# Mutating a nanobody against ApaG

The target is the bacterial protein ApaG: MDGLKYKAITGSVQVIVETEYEPDRSCEEEGEHFWAYHIEIHNLGQSDIQLRARYWRIVDGMGRVHEVRGRGVVGEEPLIEAGDWYSYSSGCPLSSDSGIMSGHFEMEADDGSLFEVVIPSFSLDLPDQIVTLN

The starting binder is a nanobody: EVQLLESGGGLVQPGGSLRLSCAASGFISPTDDMYWVRQAPGKGPEWVSTIALTNGQTYYADSVKGRFTISRDNSKNTLYLQMNSLRAEDTAVYYCAKREPGPFDTYTDYRGQGTLVTVSS

The nanobody's third binding loop, CDR3, lies against ApaG's beta strands and the loop around its Val74. Binder Phe104 meets a largely hydrophobic patch, while binder Asp105 sits among aromatic side chains near ApaG's Arg54. Residues are numbered sequentially along each chain, not by an antibody scheme.

All structures here are predictions, and the binding outcomes are computed from them rather than measured. Each variant is made from, and compared with, the best sequence so far, called the working design.

## D105N

Can asparagine stand in for aspartate in CDR3? D105N is predicted to weaken binding. Asp105 hydrogen-bonds to ApaG's Tyr37, Trp56 and Tyr88, whereas the variant cannot be placed reliably on the target. Asparagine has almost the same shape, which suggests that the carboxylate's charge or its hydrogen-bond acceptors matter.

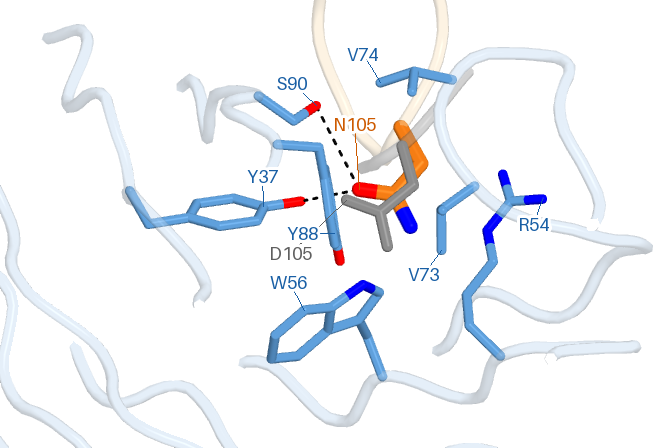
D105N, with the old side chain in gray, the new in orange, and target residues including Tyr37, Trp56 and Tyr88 in blue. Dashes in these pictures mark polar contacts in a single prediction; some don't hold up in repeat predictions, and the text doesn't count them.

## G102K, P103E and D105Y

What happens when CDR3 takes G102K, P103E and D105Y together? The modelled interaction gets weaker. Originally, Gly102's backbone bonds to ApaG's Ser90 and Pro103 rests on its Pro93. The new arrangement is uncertain. Losing Asp105 may be explanation enough, but the mutations' effects cannot be separated.

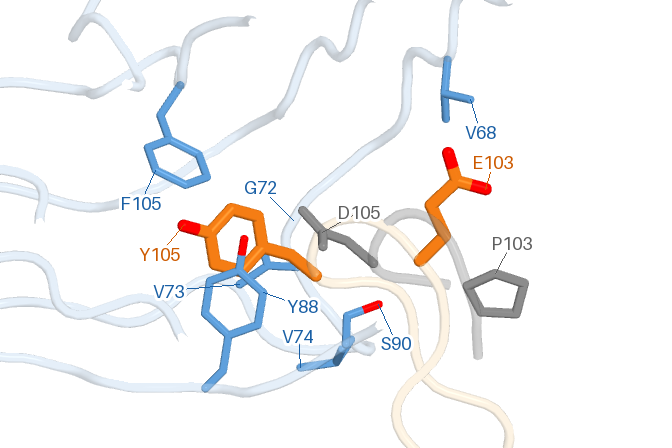
D105Y and P103E overlaid on the earlier pose, near target Val73, Val74 and Tyr88.

## D105L

Does a hydrophobic side chain suit binder position 105? D105L weakens the modelled interaction, leaving no dependable binding geometry. Leucine could in principle lie against ApaG's aromatic rings, but its side chain cannot accept the hydrogen bonds that aspartate does.

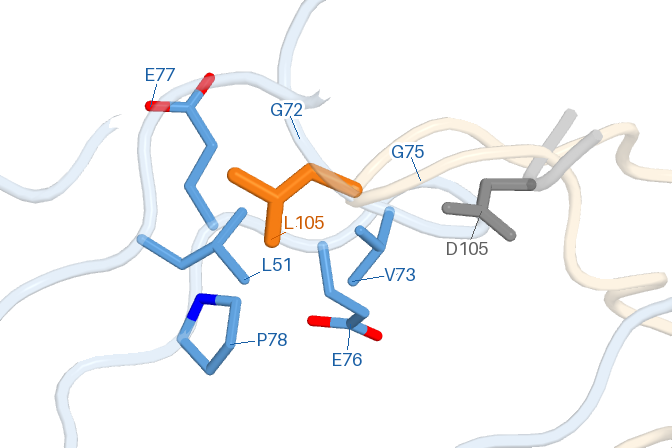
D105L overlaid on the earlier pose, near target Leu51, Val73 and Glu76.

## R99L, F104Q and Y107F

How does CDR3 respond to R99L, F104Q and Y107F? Predicted binding weakens. In the working design, Arg99 forms a salt bridge with ApaG's Glu76, Phe104 covers the hydrophobic patch, and Tyr107 leans on target Val74 and Gly75. The variant's contacts are unresolved. Putting polar glutamine on that patch is a plausible cost, though it is not tested alone.

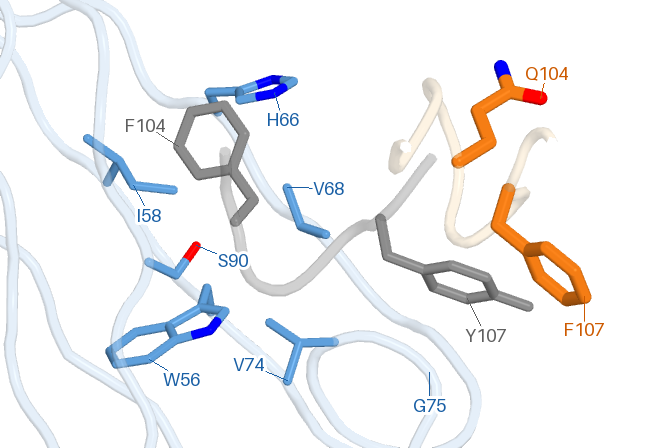
F104Q and Y107F overlaid on the earlier pose, near target Ile58, Val68 and Val74.

## Q57R

What does a positive charge in CDR2 do? Q57R leaves the modelled interaction about the same. Neither glutamine nor arginine keeps a consistent contact with ApaG here, so the charge probably has no partner. The working design retains Gln57.

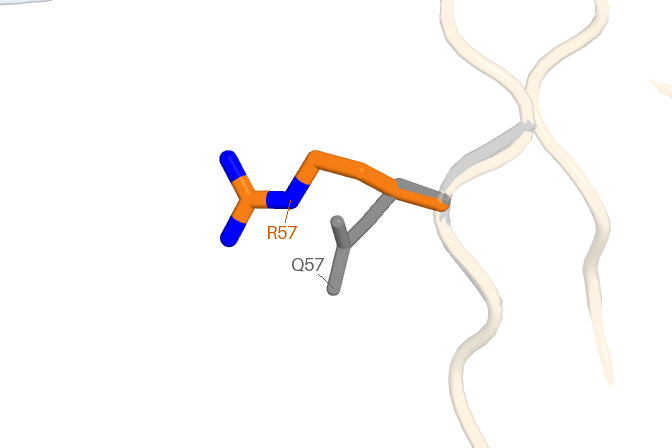
Q57R, with the old binder overlaid on the new pose and no target residue close enough to draw.

## R99Y

Can an aromatic ring replace arginine at the start of CDR3? With R99Y, predicted binding is essentially unchanged. Arginine's salt bridge to ApaG's Glu76 and hydrogen bond to its Gly75 disappear, while tyrosine touches target Val74 and bonds to its backbone. The exchange may be even, or neither set of contacts may matter much. Arg99 stays.

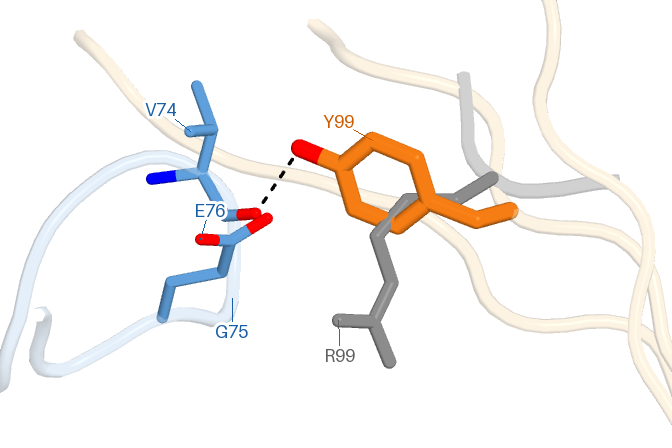
R99Y beside target Val74, Gly75 and Glu76.

## D105W

How does the largest side chain fare at binder position 105? D105W is predicted to weaken binding, and the model finds no convincing placement for the nanobody. Tryptophan removes the carboxylate's hydrogen bonds and may also crowd the space between ApaG's Trp56, Val73 and Tyr88.

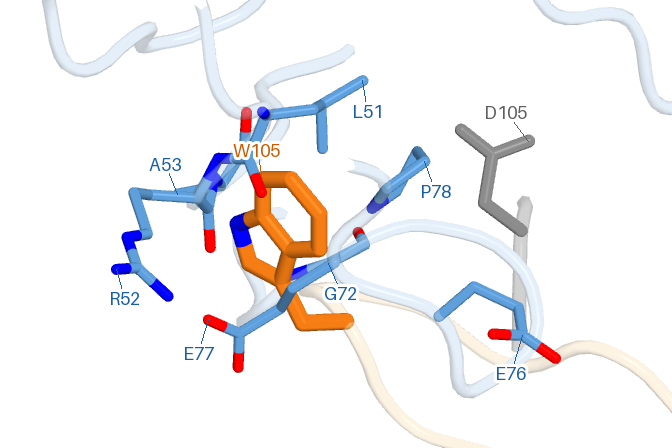
D105W overlaid on the earlier pose, near target Leu51, Arg52 and Glu76.

## G102R

Is there room for arginine in place of CDR3's glycine? G102R makes little difference to the modelled interaction. The backbone hydrogen bond to ApaG's Ser90 survives, and the long side chain adds no lasting contact. The mutation is not carried forward.

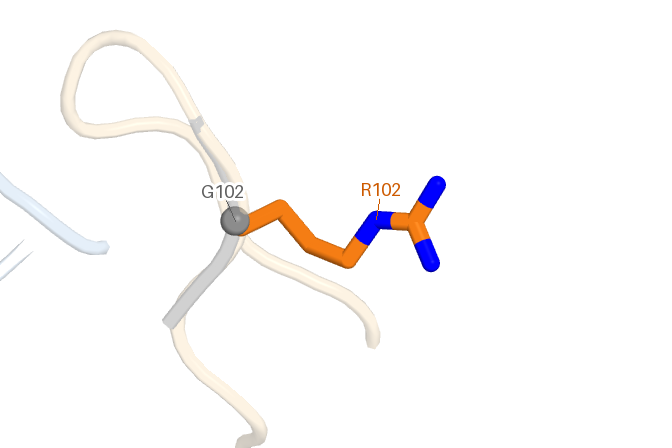
G102R, with no target residue near enough to be shown.

## D105K

What if D105K reverses the charge at this CDR3 position? The modelled interaction gets weaker, with no trustworthy bound structure. Lysine's charged tip cannot accept aspartate's hydrogen bonds, and ApaG's nearby Arg54 may repel it.

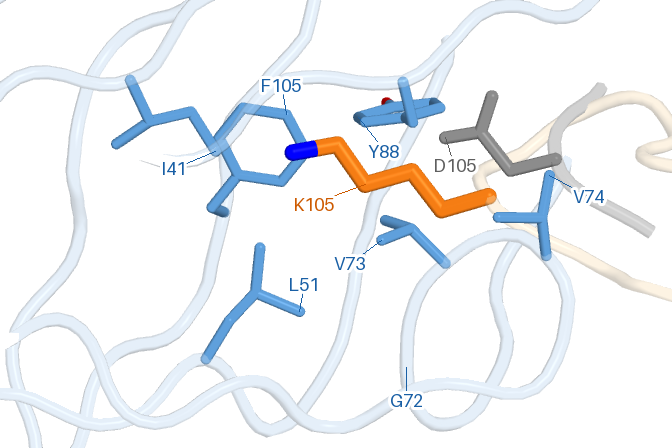
D105K overlaid on the earlier pose, near target Leu51, Val73 and Tyr88.

## P103A, D105Y and Y107W

Where do P103A, D105Y and Y107W, which make CDR3 more aromatic, take the design? They lead to weaker predicted binding. The original residues touch ApaG's Pro93, Tyr88 and Val74, respectively, but their replacements cannot be located with confidence. The result fits a need for Asp105, although the other mutations may contribute.

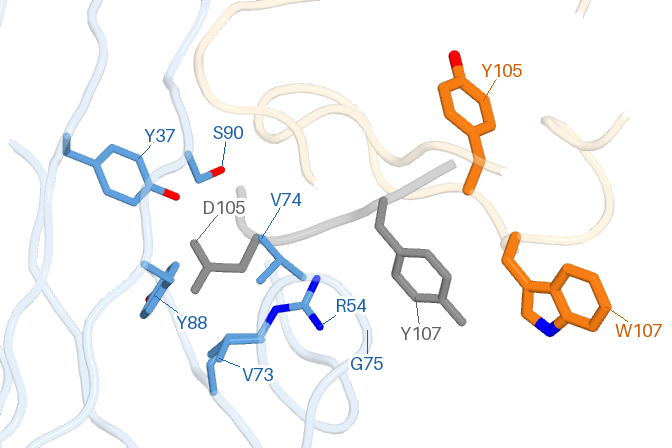
D105Y and Y107W overlaid on the earlier pose, near target Tyr37, Arg54 and Val74.

## T31I

Does a more hydrophobic residue in CDR1 change anything? The modelled interaction holds roughly level with T31I. Threonine has no persistent partner, and isoleucine reaches ApaG's Ser89. That contact is apparently too modest to matter, and the working design keeps Thr31.

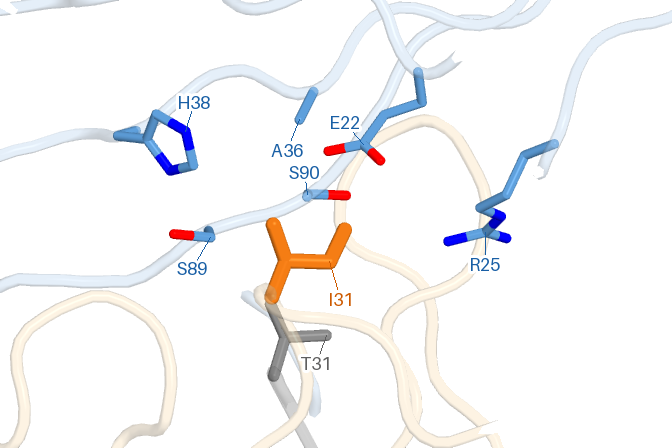
T31I near target Ala36, His38 and Ser89.

## F104S, D105E and Y107I

What follows from combining F104S, D105E and Y107I in CDR3? The set is predicted to weaken binding, and its position on ApaG is unclear. The rings that lay against target Ile58 and Val74 are gone. Glutamate preserves the negative charge but holds it farther from the backbone. Any of these changes could be responsible.

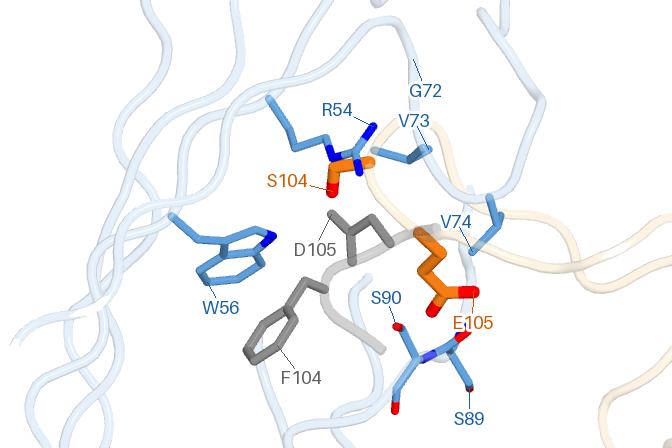
D105E and F104S overlaid on the earlier pose, near target Arg54, Trp56 and Ser90.

## F104P

Can CDR3 take a proline at position 104? F104P makes the modelled interaction weaker. Phenylalanine nestles against ApaG's Ile58, His66, Val68, Cys92 and Pro93, and its backbone pairs with target Gly91. No reliable complex emerges with proline, which offers less surface, restricts the backbone and lacks an amide hydrogen. Both packing and hydrogen bonding may suffer.

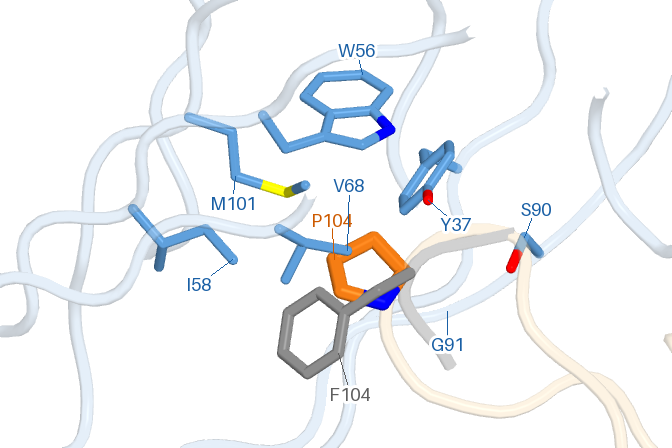
F104P among target Trp56, Ile58, Val68 and Gly91.

## G102Y

What does tyrosine do at CDR3 position 102? G102Y is predicted to strengthen binding, and it becomes the working design. Glycine's backbone bond to ApaG's Ser90 gives way to a hydrogen bond with Arg25 and packing against Arg25, Phe34 and Gly91, all on the target.

Other contacts shift too. Binder Phe27 meets target Arg25, the backbone of Pro101 bonds to target Ser90 as that of Phe104 lets go, and Arg99 loses its bond to target Gly75. Since arginine at 102 changes little, the gain probably reflects tyrosine's ring and hydroxyl more than size alone.

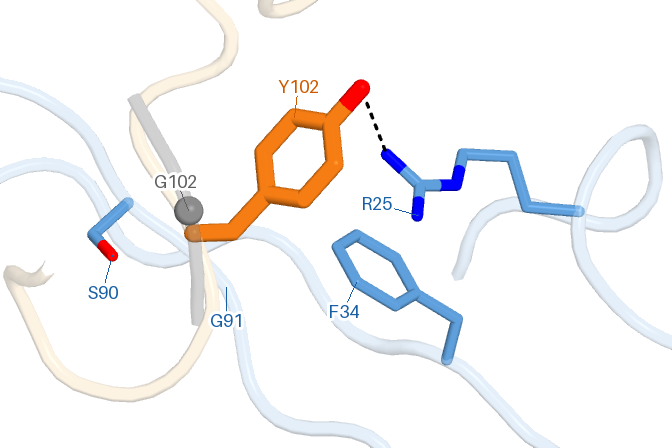
G102Y beside target Arg25, Phe34, Ser90 and Gly91.

## T31F, T54I and Y102G

What comes of T31F in CDR1 and T54I in CDR2, with Y102G restoring CDR3's glycine? The modelled interaction gets much stronger, and all three mutations carry forward. Where Thr31 only grazes ApaG, Phe31 lies across its Glu20, Ala36, Tyr37, His38 and Ser89. Ile54 also touches target His38, while Thr54 had no regular partner.

Gly102 gives up tyrosine's side-chain contacts but bonds through its backbone to target Ser90 and Gly91. Binder Glu100 gains a salt bridge to target Arg25. Pro101 trades its Val74 contact and Ser90 bond for ApaG's Arg25 and Phe34, and Asp105 loses its packing against target Tyr37.

Phe31's broad footprint is an appealing explanation, given how little isoleucine reaches from there, but no variant isolates its contribution.

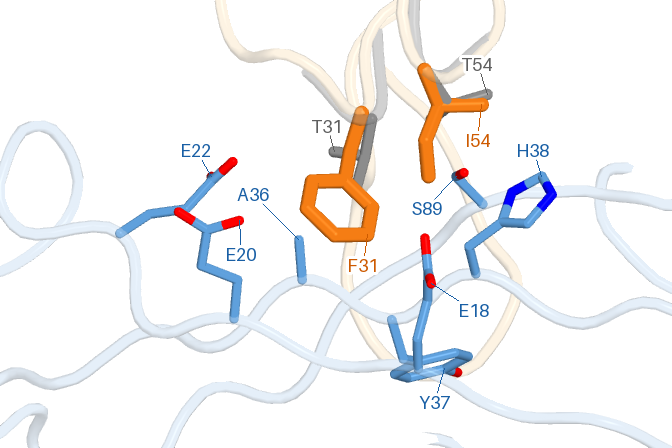
T31F and T54I near target Glu20, Ala36, His38 and Ser89, with the old binder overlaid on the new pose.

## P30R

How does swapping CDR1's proline for arginine play out? P30R strengthens the modelled interaction and is kept. Proline makes no sustained contact, whereas Arg30 forms salt bridges with ApaG's Glu18 and Glu20. Matching these neighboring negative charges likely explains the gain, though freeing the backbone from proline could also help.

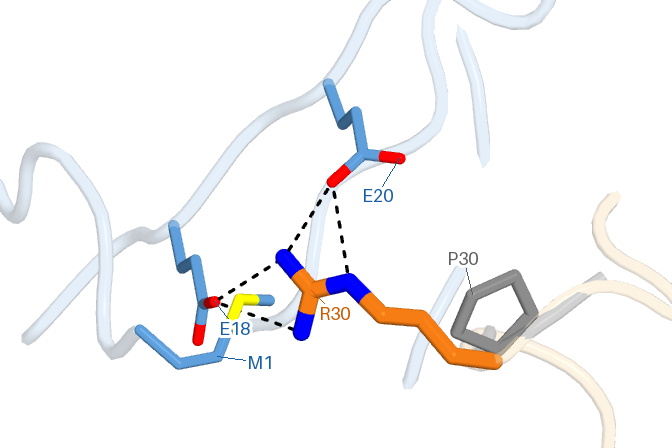
P30R beside target Met1, Glu18 and Glu20.

## What ApaG wants from a binder

The best design of the series carries P30R, T31F and T54I: EVQLLESGGGLVQPGGSLRLSCAASGFISRFDDMYWVRQAPGKGPEWVSTIALINGQTYYADSVKGRFTISRDNSKNTLYLQMNSLRAEDTAVYYCAKREPGPFDTYTDYRGQGTLVTVSS

It is predicted to bind far more strongly than the starting nanobody, and its interface is modelled with confidence.

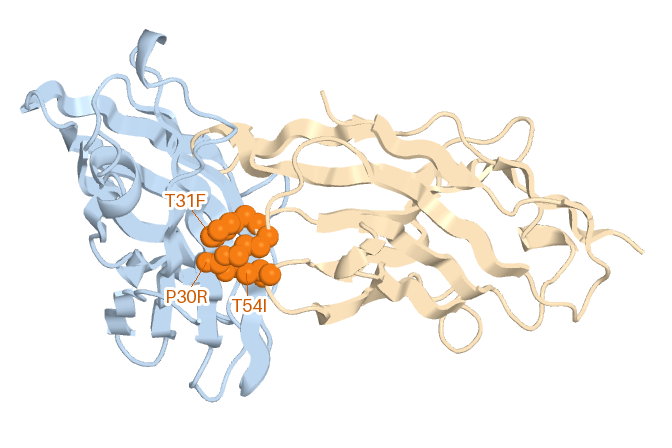
The whole final complex, with ApaG in pale blue, the nanobody in pale orange, and side chains that differ from the start as orange spheres.

The predictions favor a CDR3 anchored by Phe104 on the hydrophobic patch and Asp105 bonded to ApaG's Tyr37, Trp56 and Tyr88. In the final model, that aspartate also forms a salt bridge with target Arg54. Asparagine, leucine, tryptophan and lysine at 105 are each disfavored, as is proline at 104.

Around this core, the predictions favor Arg30 facing the target's Glu18 and Glu20, plus aromatic Phe31 and hydrophobic Ile54 near its His38, in combination with Gly102. Tyrosine at 102 helps in the starting background but is untested alongside Phe31 and Ile54. Arginine at binder position 57 or 102 brings no computed benefit, suggesting that added charge pays only where the target offers a partner.